# Nanobody design against a bacterial AraC-type domain

The target is a bacterial AraC-type arabinose-binding/dimerisation domain-containing protein.

Target sequence: MKKFDLKQIETFGYAERQKNVFYEKPEFKIRIISLEAGEIIPECQMGSYVIFFCLEGKVAVNVNGQNTELGEQQLLVSEPGVYSMKTVEKSRLLGIQVKPIGARVLNEA

Starting nanobody, numbered sequentially along the chain: QVQLAETGGGLVQPGGARTLSCAASESVSSMSSMGWYRQAPGKPRELVAEIFRSGTLTYGDSLKGRFTISRDNAANTVNLQMNNLAPEDTALYYCNAEKLEGVWDVDYWGQGTQVTVSS

Predicted starting complex, target first:
Amino acid sequence: MKKFDLKQIETFGYAERQKNVFYEKPEFKIRIISLEAGEIIPECQMGSYVIFFCLEGKVAVNVNGQNTELGEQQLLVSEPGVYSMKTVEKSRLLGIQVKPIGARVLNEA
Amino acid sequence: QVQLAETGGGLVQPGGARTLSCAASESVSSMSSMGWYRQAPGKPRELVAEIFRSGTLTYGDSLKGRFTISRDNAANTVNLQMNNLAPEDTALYYCNAEKLEGVWDVDYWGQGTQVTVSS
């Protein structure tokens, strides 16, 4: 069992963003996502479920052409697909990726 | 786009050994992780071994220390040494790499190499 206090987790800038992964296993990983106001994260194809929790700020998220806005204390659970996002203001999010291994194989579709 | 190519598969007698190799089109040291998975017909894909960028290693529960993963930066490969092979190890073995793209890690897979252990 491991407990984390999100307020105490060190956040690294974009150039060192790999350091923002603070817990990882073959099945899933957990990261802090720290973005400046008006920052655009271009599309990427995600083959896993993704969980976003907005800790601070506000982010516009697009998944498979559907837009939604995620503000503080709001959580989004999303299916595999094409993801992009844009911050409305300086934002800090908790991101969880769940890798599709074990009892089910995700296809190459 | 990361391209992965597995080699080293084939037919093996019980008790035998094999080394699988995965060549990557980009530096293996720059990936967030690389690893090996396997899938037997009618069964789910399962973890065999994974090496994280940190050097941390993880092995699937059913392997009982028979398999060893290593990263060879000079050859730009990730290798799986398999010892004391048994018929239950018969499967298609896939190389996997995770590459950080934007703020997410994206999975890339090879086409797989067949390892068949005769009964």
């Amino acid at each position: 069992m491991k407990k984390f206090d999100l307020k105490q987790i060190e956040t690294f800038g974009y150039a060192e963003r790999q350091k923002n992964v603070f817990y990882e296993k073959p099945e899933f990983k957990i990261r802090i996502i720290s973005l400046e106001a008006g920052e655009i994260i271009p599309e990427c194809q995600m083959g896993s479920y993704v969980i976003f929790f907005c800790l601070e700020g506000k982010v516009a998220v697009n998944v498979n052409g559907q837009n939604t806005e995620l503000g503080e204390q709001q959580l989004l659970v999303s299916e595999p697909g094409v993801y992009s996002m844009k911050t409305v203001e300086k934002s800090r999010l908790l991101g969880i990726q769940v890798k599709p291994i074990g009892a089910r194989v995700l296809n190459e579709a | 786009q990361v391209q992965l190519a597995e080699t080293g598969g084939g037919l093996v007698q019980p008790g035998g050994a094999r080394t699988l190799s995965c060549a990557a089109s980009e530096s293996v040291s720059s990936m967030s992780s690389m690893g090996w998975y396997r899938q037997a017909p009618g069964k789910p894909r399962e973890l065999v071994a994974e090496i994280f960028r940190s050097g941390t290693l993880t092995y699937g529960d059913s392997l009982k220390g028979r398999f060893t993963i290593s990263r060879d930066n000079a050859a730009n490969t990730v290798n799986l040494q398999m010892n004391n092979l048994a018929p239950e190890d018969t499967a298609l073995y896939y190389c996997n790499a995770e590459k950080l793209e934007g703020v997410w890690d994206v999975d890339y897979w090879g086409q797989g190499t067949q390892v068949t252990v005769s009964s």

Every structure and binding outcome here is a model's prediction, and none is measured in an assay.

## Round 1. What happens on changing binder Val103 to Ala and Asp105 to Ile?

The calculation strongly disfavors the pair, so the starting design remains the reference. In that design's CDR3, Val103 rests against target Ile33 and Ile41, while Asp105 forms salt bridges with target Lys29 and Arg31. The changes remove nonpolar bulk and a complementary charge, and the model cannot place the variant reliably.

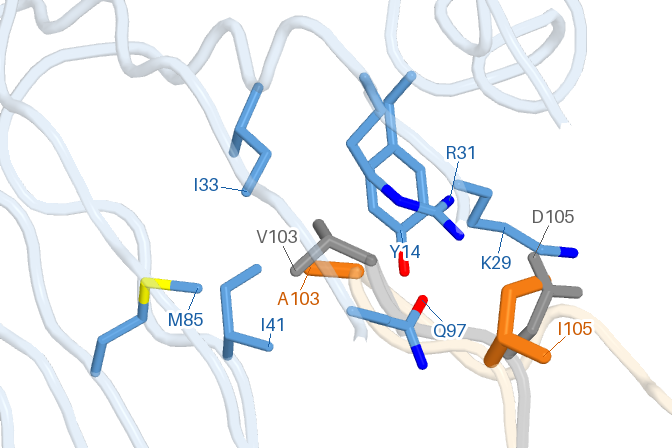
Val103 to Ala and Asp105 to Ile, overlaid on the earlier pose near target Lys29, Arg31, Ile33 and Ile41, with old side chains gray, new ones orange and target residues blue. Each close-up shows one of several predicted models, with close polar atoms joined by dashes; only those that persist from model to model count as bonds in the text.

## Round 2. How do binder Phe52 to Trp and Trp104 to Asp fare?

By the model, binding is far less likely, with no dependable pose. Phe52, in CDR2, lies against target Glu24, Lys25 and Pro26. Trp104 fills a largely nonpolar site including target Met46, Val50 and Phe52. A small, charged Asp probably suits that site poorly, though the larger CDR2 ring may also contribute.

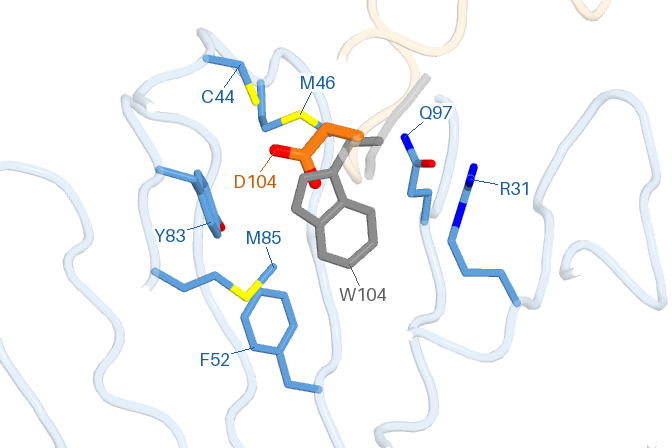
Trp104 to Asp, overlaid on the earlier pose near target Met46, Phe52 and Met85.

## Round 3. What about binder Glu98 to Tyr with Val103 to Ala?

This pair is heavily disfavored by the calculation. Glu98, in CDR3, pairs with target Lys29 and Lys99, salt bridges that neutral Tyr cannot make. Ala also trims a nonpolar contact, and the uncertain pose leaves the two effects unresolved.

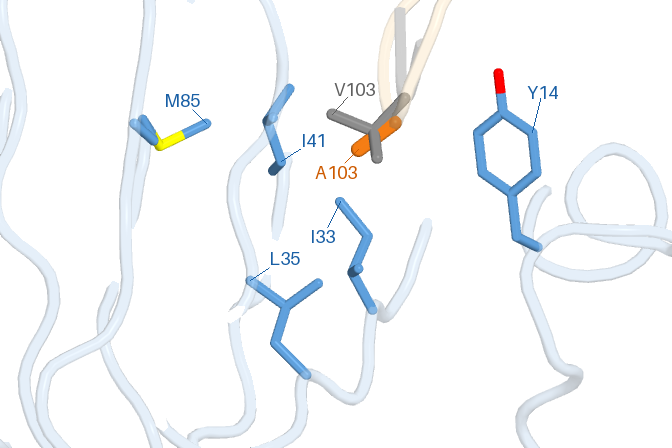
Val103 to Ala beside target Ile33 and Ile41.

## Round 4. What follows from binder Leu100 to Phe and Val103 to Phe?

The model makes binding much less likely and finds no convincing pose. Leu100 lies along target Arg17 and Gln18, and Val103 holds a backbone hydrogen bond to target Arg31. Rigid rings at both positions may crowd this stretch of CDR3.

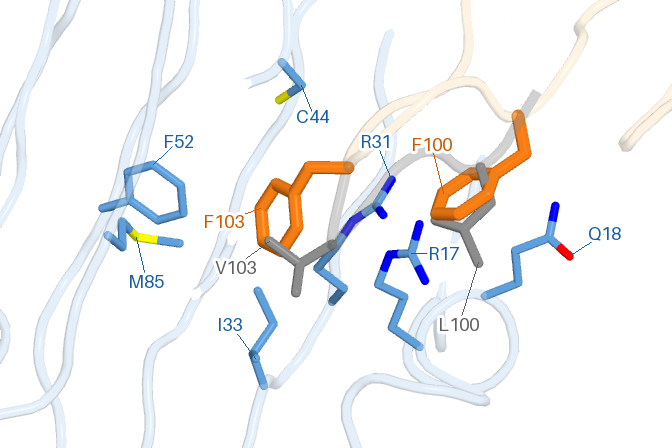
Leu100 to Phe and Val103 to Phe near target Arg17, Gln18, Arg31 and Ile33.

## Round 5. How does the model treat binder Ser32 to Gly with Val103 to Ala?

It strongly disfavors them, and the starting design is still the reference. Ser32, in CDR1, only grazes target Lys29. Gly could loosen that loop while Ala reduces nonpolar contact, but without a reliable pose this is conjecture.

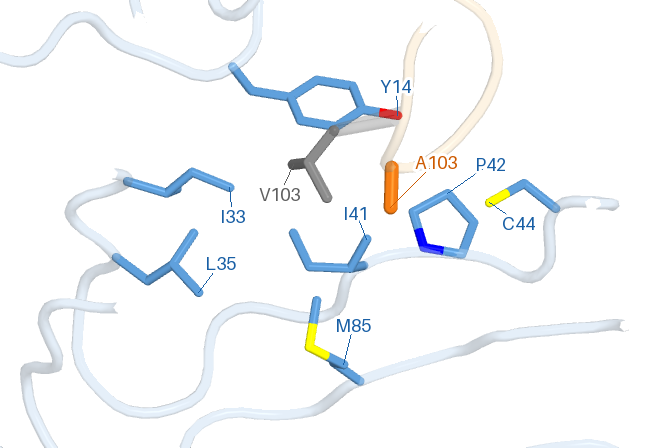
Val103 to Ala among target Tyr14, Ile33, Ile41 and Met85.

## Round 6. What comes of binder Arg53 to Tyr and Leu100 to Ile?

The variant is more likely to bind, by the model, and becomes the reference. In CDR2, Arg53 hardly reaches target Gln18, whereas Tyr settles against it. Ile100 keeps Leu's contacts with target Arg17 and Gln18.

Binder Ser32 and the Ser30 backbone gain hydrogen bonds to target Gln18, although binder Tyr37 loses its bond to target Lys99. A closer fit around that target helix plausibly explains the gain.

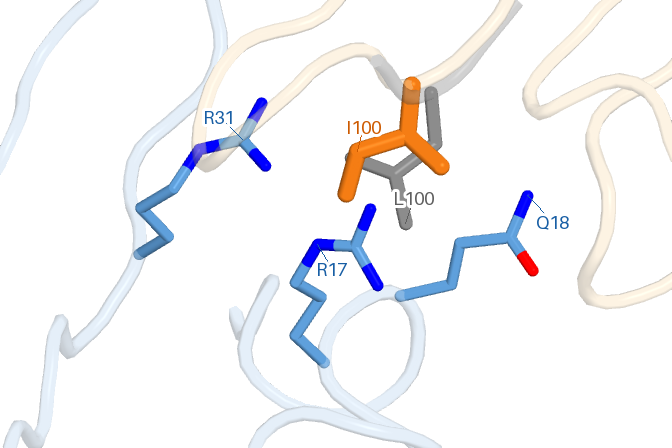
Leu100 to Ile beside target Arg17, Gln18 and Arg31.

## Round 7. What is the effect of binder Glu101 to Val and Asp105 to Ser?

The calculation disfavors them by a wide margin. Val101 contacts target Cys44 more fully than Glu does, but the pose shifts. Ser105 hydrogen-bonds to target Arg31 and Gln97, while Asp's salt bridges to Lys29 and Arg31 disappear. Neutral bonds may be poor substitutes on this positive patch.

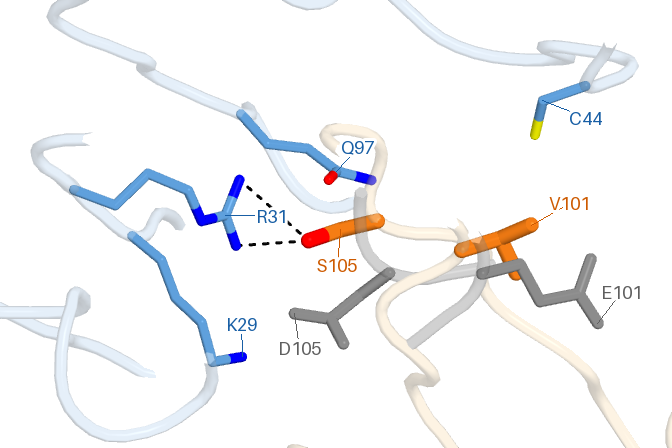
Glu101 to Val and Asp105 to Ser near target Lys29, Arg31, Cys44 and Gln97.

## Round 8. Where do binder Val103 to Ala and Asp107 to Ser lead?

Predicted binding is about unchanged, and the reference stays. Ala103 keeps the backbone bond to target Arg31 but gives up Val's nonpolar contacts. Ser107, in CDR3, touches target Pro100 instead of pairing with Lys99. Binder Tyr37 and Glu50 now engage that lysine, perhaps compensating. Ala103 is therefore tolerable in at least this setting.

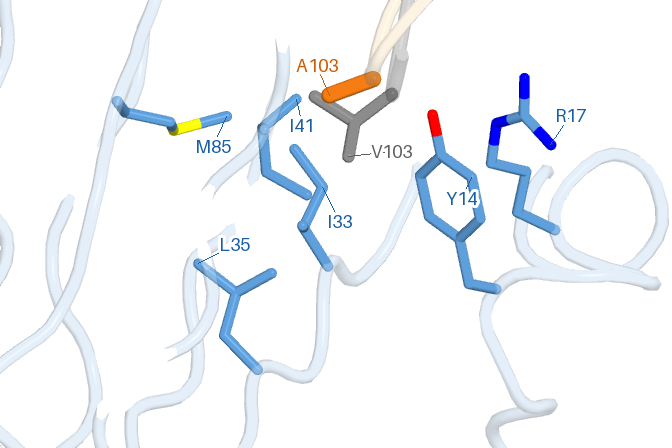
Val103 to Ala near target Tyr14, Ile33, Ile41 and Met85.

## Round 9. How do binder Ser32 to Thr and Phe52 to Asn compare with the reference?

They make binding less likely, by the model. Thr32 preserves the hydrogen bond to target Gln18, but Asn52 finds no stable partner where Phe covers target Glu24, Lys25 and Pro26. Binder Thr58 also leaves target Pro26, suggesting that losing the ring loosens this edge.

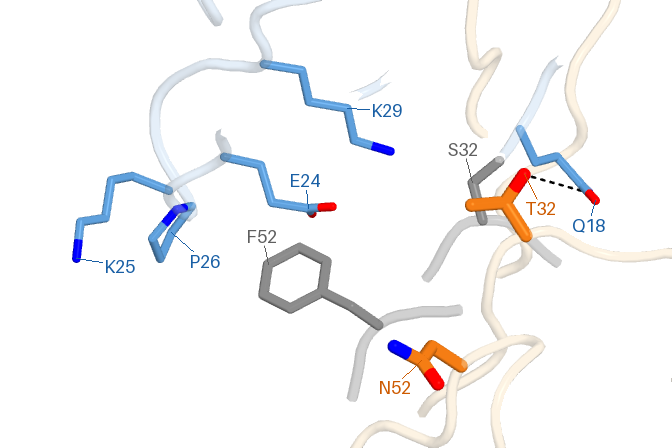
Ser32 to Thr and Phe52 to Asn near target Gln18, Glu24, Lys25 and Pro26.

## Round 10. What about binder Phe52 to Tyr with Asp105 to Tyr?

The pair is sharply disfavored, and the model settles on no trustworthy pose. Tyr52 adds a hydroxyl to the ring by target Pro26. Tyr105 puts a bulky neutral group where an acid meets target Lys29 and Arg31. Either could disturb the fit.

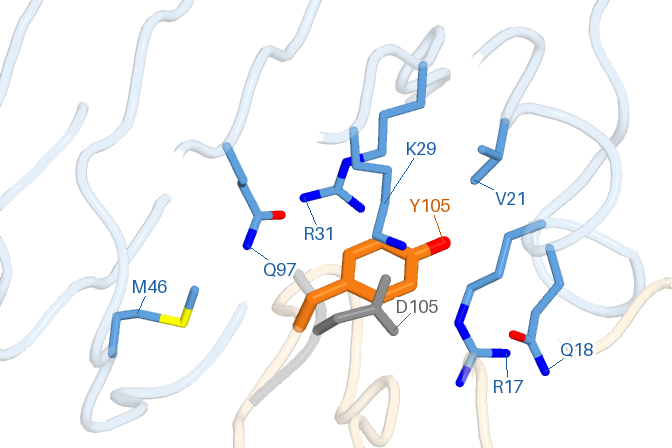
Asp105 to Tyr near target Lys29, Arg31 and Gln97.

## Round 11. What happens with binder Ile100 to Met and Asp105 to Glu?

Binding becomes far less likely, by the model. Met100 still lies against target Arg17 and Gln18, and Glu105 keeps the salt bridges to target Lys29 and Arg31. The contacts do not explain the drop, though longer, more flexible side chains may carry a cost.

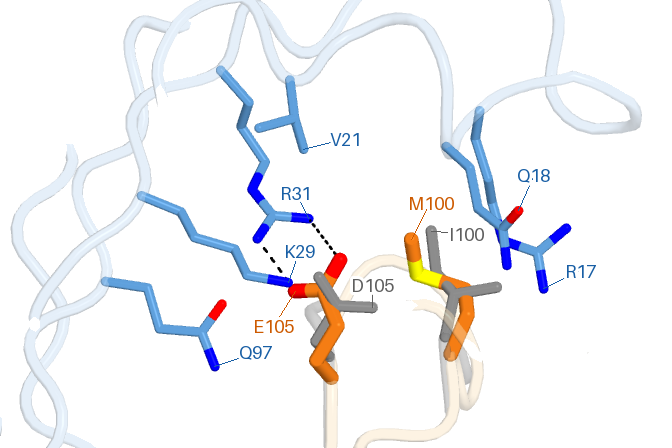
Ile100 to Met and Asp105 to Glu near target Arg17, Gln18, Lys29 and Arg31.

## Round 12. How do binder Val103 to Ile and Asp107 to Trp turn out?

The calculation strongly disfavors them and leaves the pose in doubt. Val103 sits among target Tyr14, Ile33, Ile41 and Met85, where extra bulk may not fit. Trp107 adds a large ring and removes the acid that pairs with target Lys99.

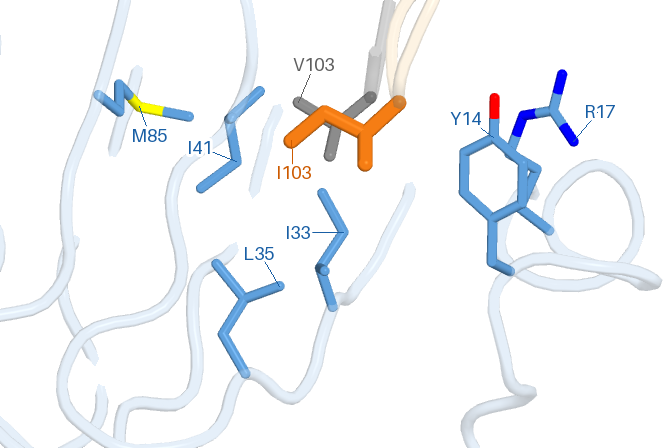
Val103 to Ile among target Tyr14, Ile33, Ile41 and Met85.

## Round 13. What follows from binder Ile100 to Leu and Val103 to Thr?

This variant is much less likely to bind, by the model, so the round 6 design remains the reference. Leu100 restores the starting residue and keeps the same partners. Thr103 touches target Ile33 and Met85 but loses Tyr14 and Ile41. Its hydroxyl may be unwelcome in these nonpolar surroundings, although the reversal at 100 could contribute.

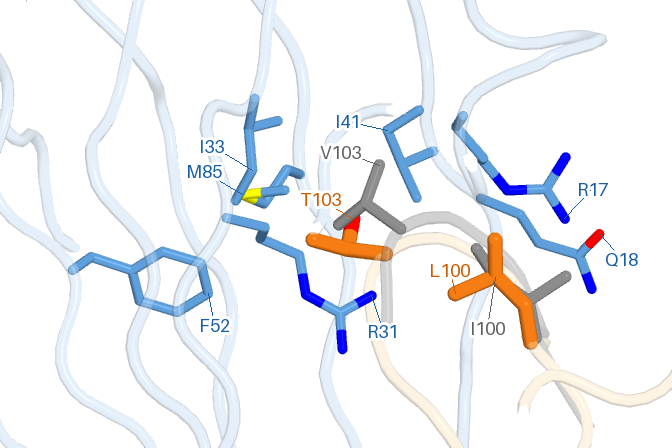
Ile100 to Leu and Val103 to Thr near target Arg17, Gln18, Ile33 and Met85.

## Round 14. What comes of binder Ser54 to Arg and Thr58 to Ala?

The calculation favors these CDR2 changes, and both enter the reference. Ser54 only brushes target Glu24. Arg forms a salt bridge with it and hydrogen-bonds to the backbone of target Lys19 and Val21, while Ala58 keeps Thr's contact with target Pro26. Arg's long reach and hydrogen-bond donors plausibly help, though neither change is tested alone.

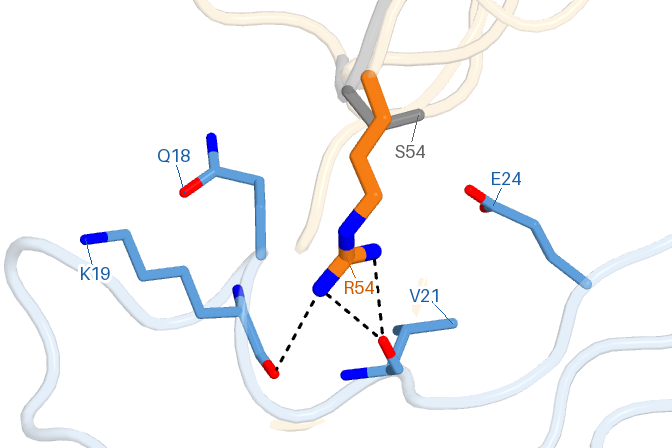
Ser54 to Arg near target Lys19, Val21 and Glu24.

## Round 15. How do binder Phe52 to Tyr and Arg54 to Tyr fare?

By the model, they leave binding far less likely. Tyr52 retains target Glu24 but loses Phe's contacts with Lys25, Pro26 and Lys29. Tyr54 leans on target Lys19 without Arg's hydrogen bonds or salt bridge. Both losses probably loosen CDR2.

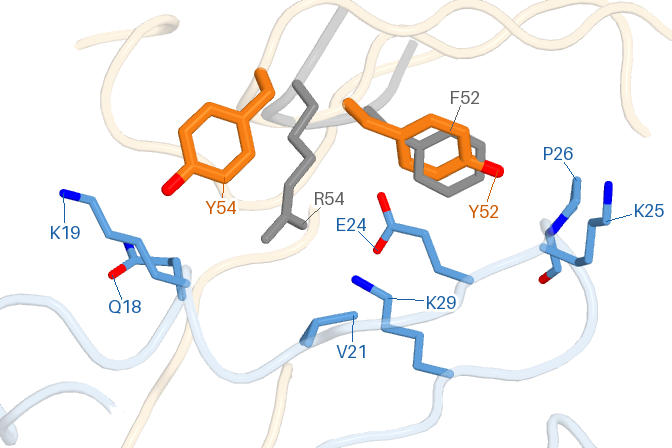
Phe52 to Tyr and Arg54 to Tyr near target Lys19, Glu24 and Pro26.

## Round 16. What is the effect of binder Phe52 to Ser and Tyr53 to Leu?

They are heavily disfavored by the calculation. Ser52 holds none of Phe's contacts, and Leu53 scarcely meets target Gln18, against which Tyr rests. The unchanged binder Arg54 also loses its bonds, suggesting that the neighboring rings help position it.

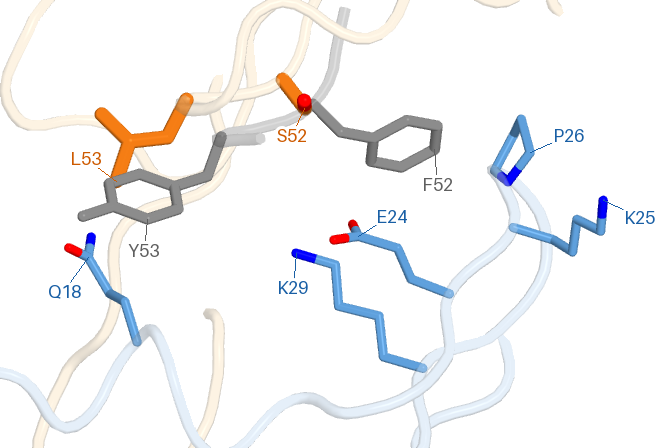
Phe52 to Ser and Tyr53 to Leu near target Gln18, Glu24 and Pro26.

## Round 17. Where do binder Phe52 to Leu and Asp105 to Gln lead?

The variant is much less likely to bind, by the model, and its placement is uncertain. Leu52 stays nonpolar but lacks the flat face that covers target Pro26. Gln105 can hydrogen-bond but offers target Lys29 and Arg31 no charge. Either loss could matter.

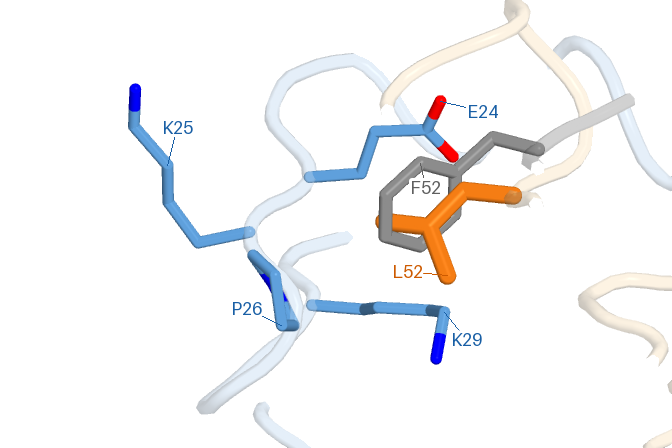
Phe52 to Leu beside target Glu24, Lys25, Pro26 and Lys29.

## Round 18. What about binder Glu98 to Asp with Asp107 to Glu?

The pair is favored by the calculation and joins the reference. The shorter Asp98 keeps the salt bridges to target Lys29 and Lys99, while the longer Glu107 pairs with target Arg104 as well as Lys99. Binder Ser32 and Ser33 gain hydrogen bonds to target Lys29, although binder Arg54 loses its salt bridge. The new acid lengths appear to match the spacing of the target's charges better.

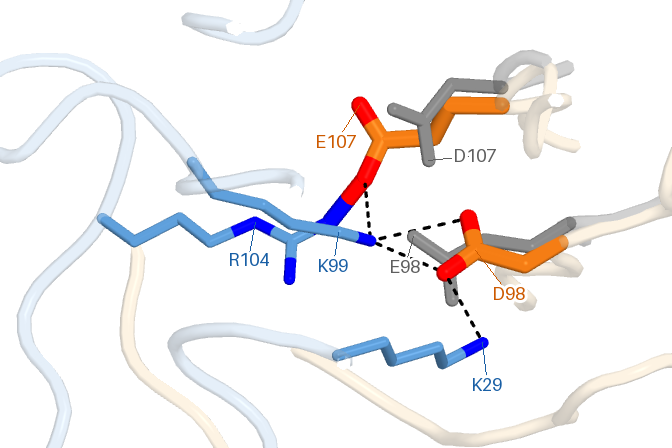
Glu98 to Asp and Asp107 to Glu near target Lys29, Lys99 and Arg104.

## Round 19. What happens with binder Ala58 to His and Glu107 to Trp?

Binding is far less likely, by the model, and the reference stands. His58 still touches target Pro26. Trp107 spreads over target Ser48 and Gln97 through Pro100, but Glu's salt bridges vanish and the pose shifts. Binder Phe52 and Ser33 both lose target Lys29, so the added surface may come at the expense of fit elsewhere.

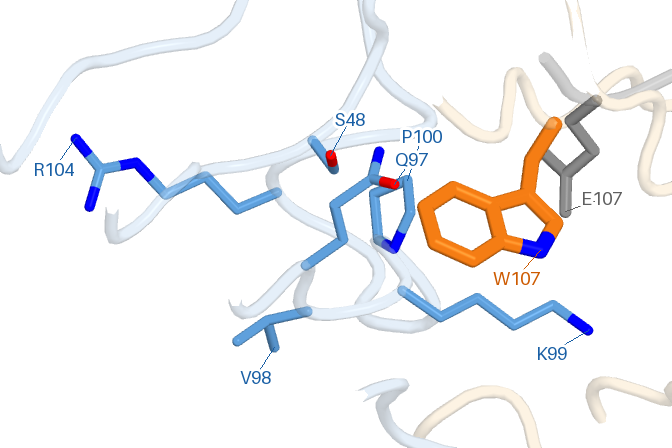
Glu107 to Trp near target Ser48, Gln97, Lys99, Pro100 and Arg104.

## What does this target want from a binder?

The best design comes from round 18 and carries Tyr53, Arg54, Ala58, Asp98, Ile100 and Glu107. By the model, it is far more likely to bind than the start, and its interface is confidently predicted.

Final sequence: QVQLAETGGGLVQPGGARTLSCAASESVSSMSSMGWYRQAPGKPRELVAEIFYRGTLAYGDSLKGRFTISRDNAANTVNLQMNNLAPEDTALYYCNADKIEGVWDVEYWGQGTQVTVSS

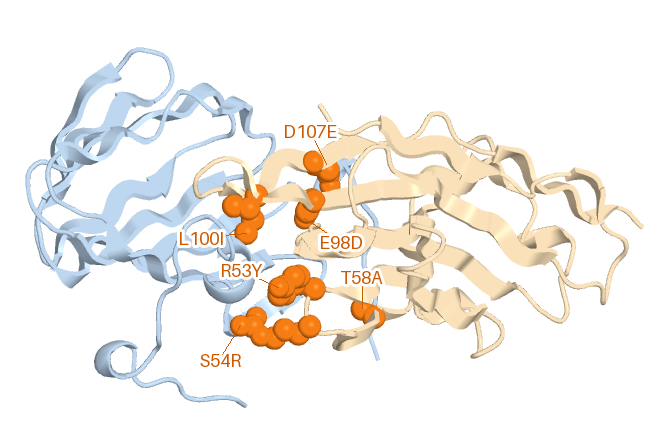
The final complex, with the target pale blue, the binder pale orange and side chains that differ from the start as orange spheres.

Because the changes come in pairs, preferences at single positions are inferences. In CDR3, the predictions favor acids facing the target's positive residues: binder Asp98 at Lys29 and Lys99, Asp105 at Lys29 and Arg31, and Glu107 at Lys99 and Arg104. Length seems to matter along with charge. They also favor nonpolar side chains between these acids: binder Ile100 along target Arg17 and Gln18, a compact Val103 by target Ile33 and Ile41, and Trp104 against target Met46, Val50 and Phe52.

In CDR2, they favor binder Phe52 over target Pro26, Tyr53 against target Gln18, and Arg54 reaching the backbone of target Lys19 and Val21. Serines in CDR1 add hydrogen bonds to target Gln18 and Lys29.

The calculation disfavors every tested variant that replaces binder Phe52 or Asp105, even conservatively. It also argues against a larger or polar residue at binder position 103, Tyr at 98, Asp at 104 and Trp at 107.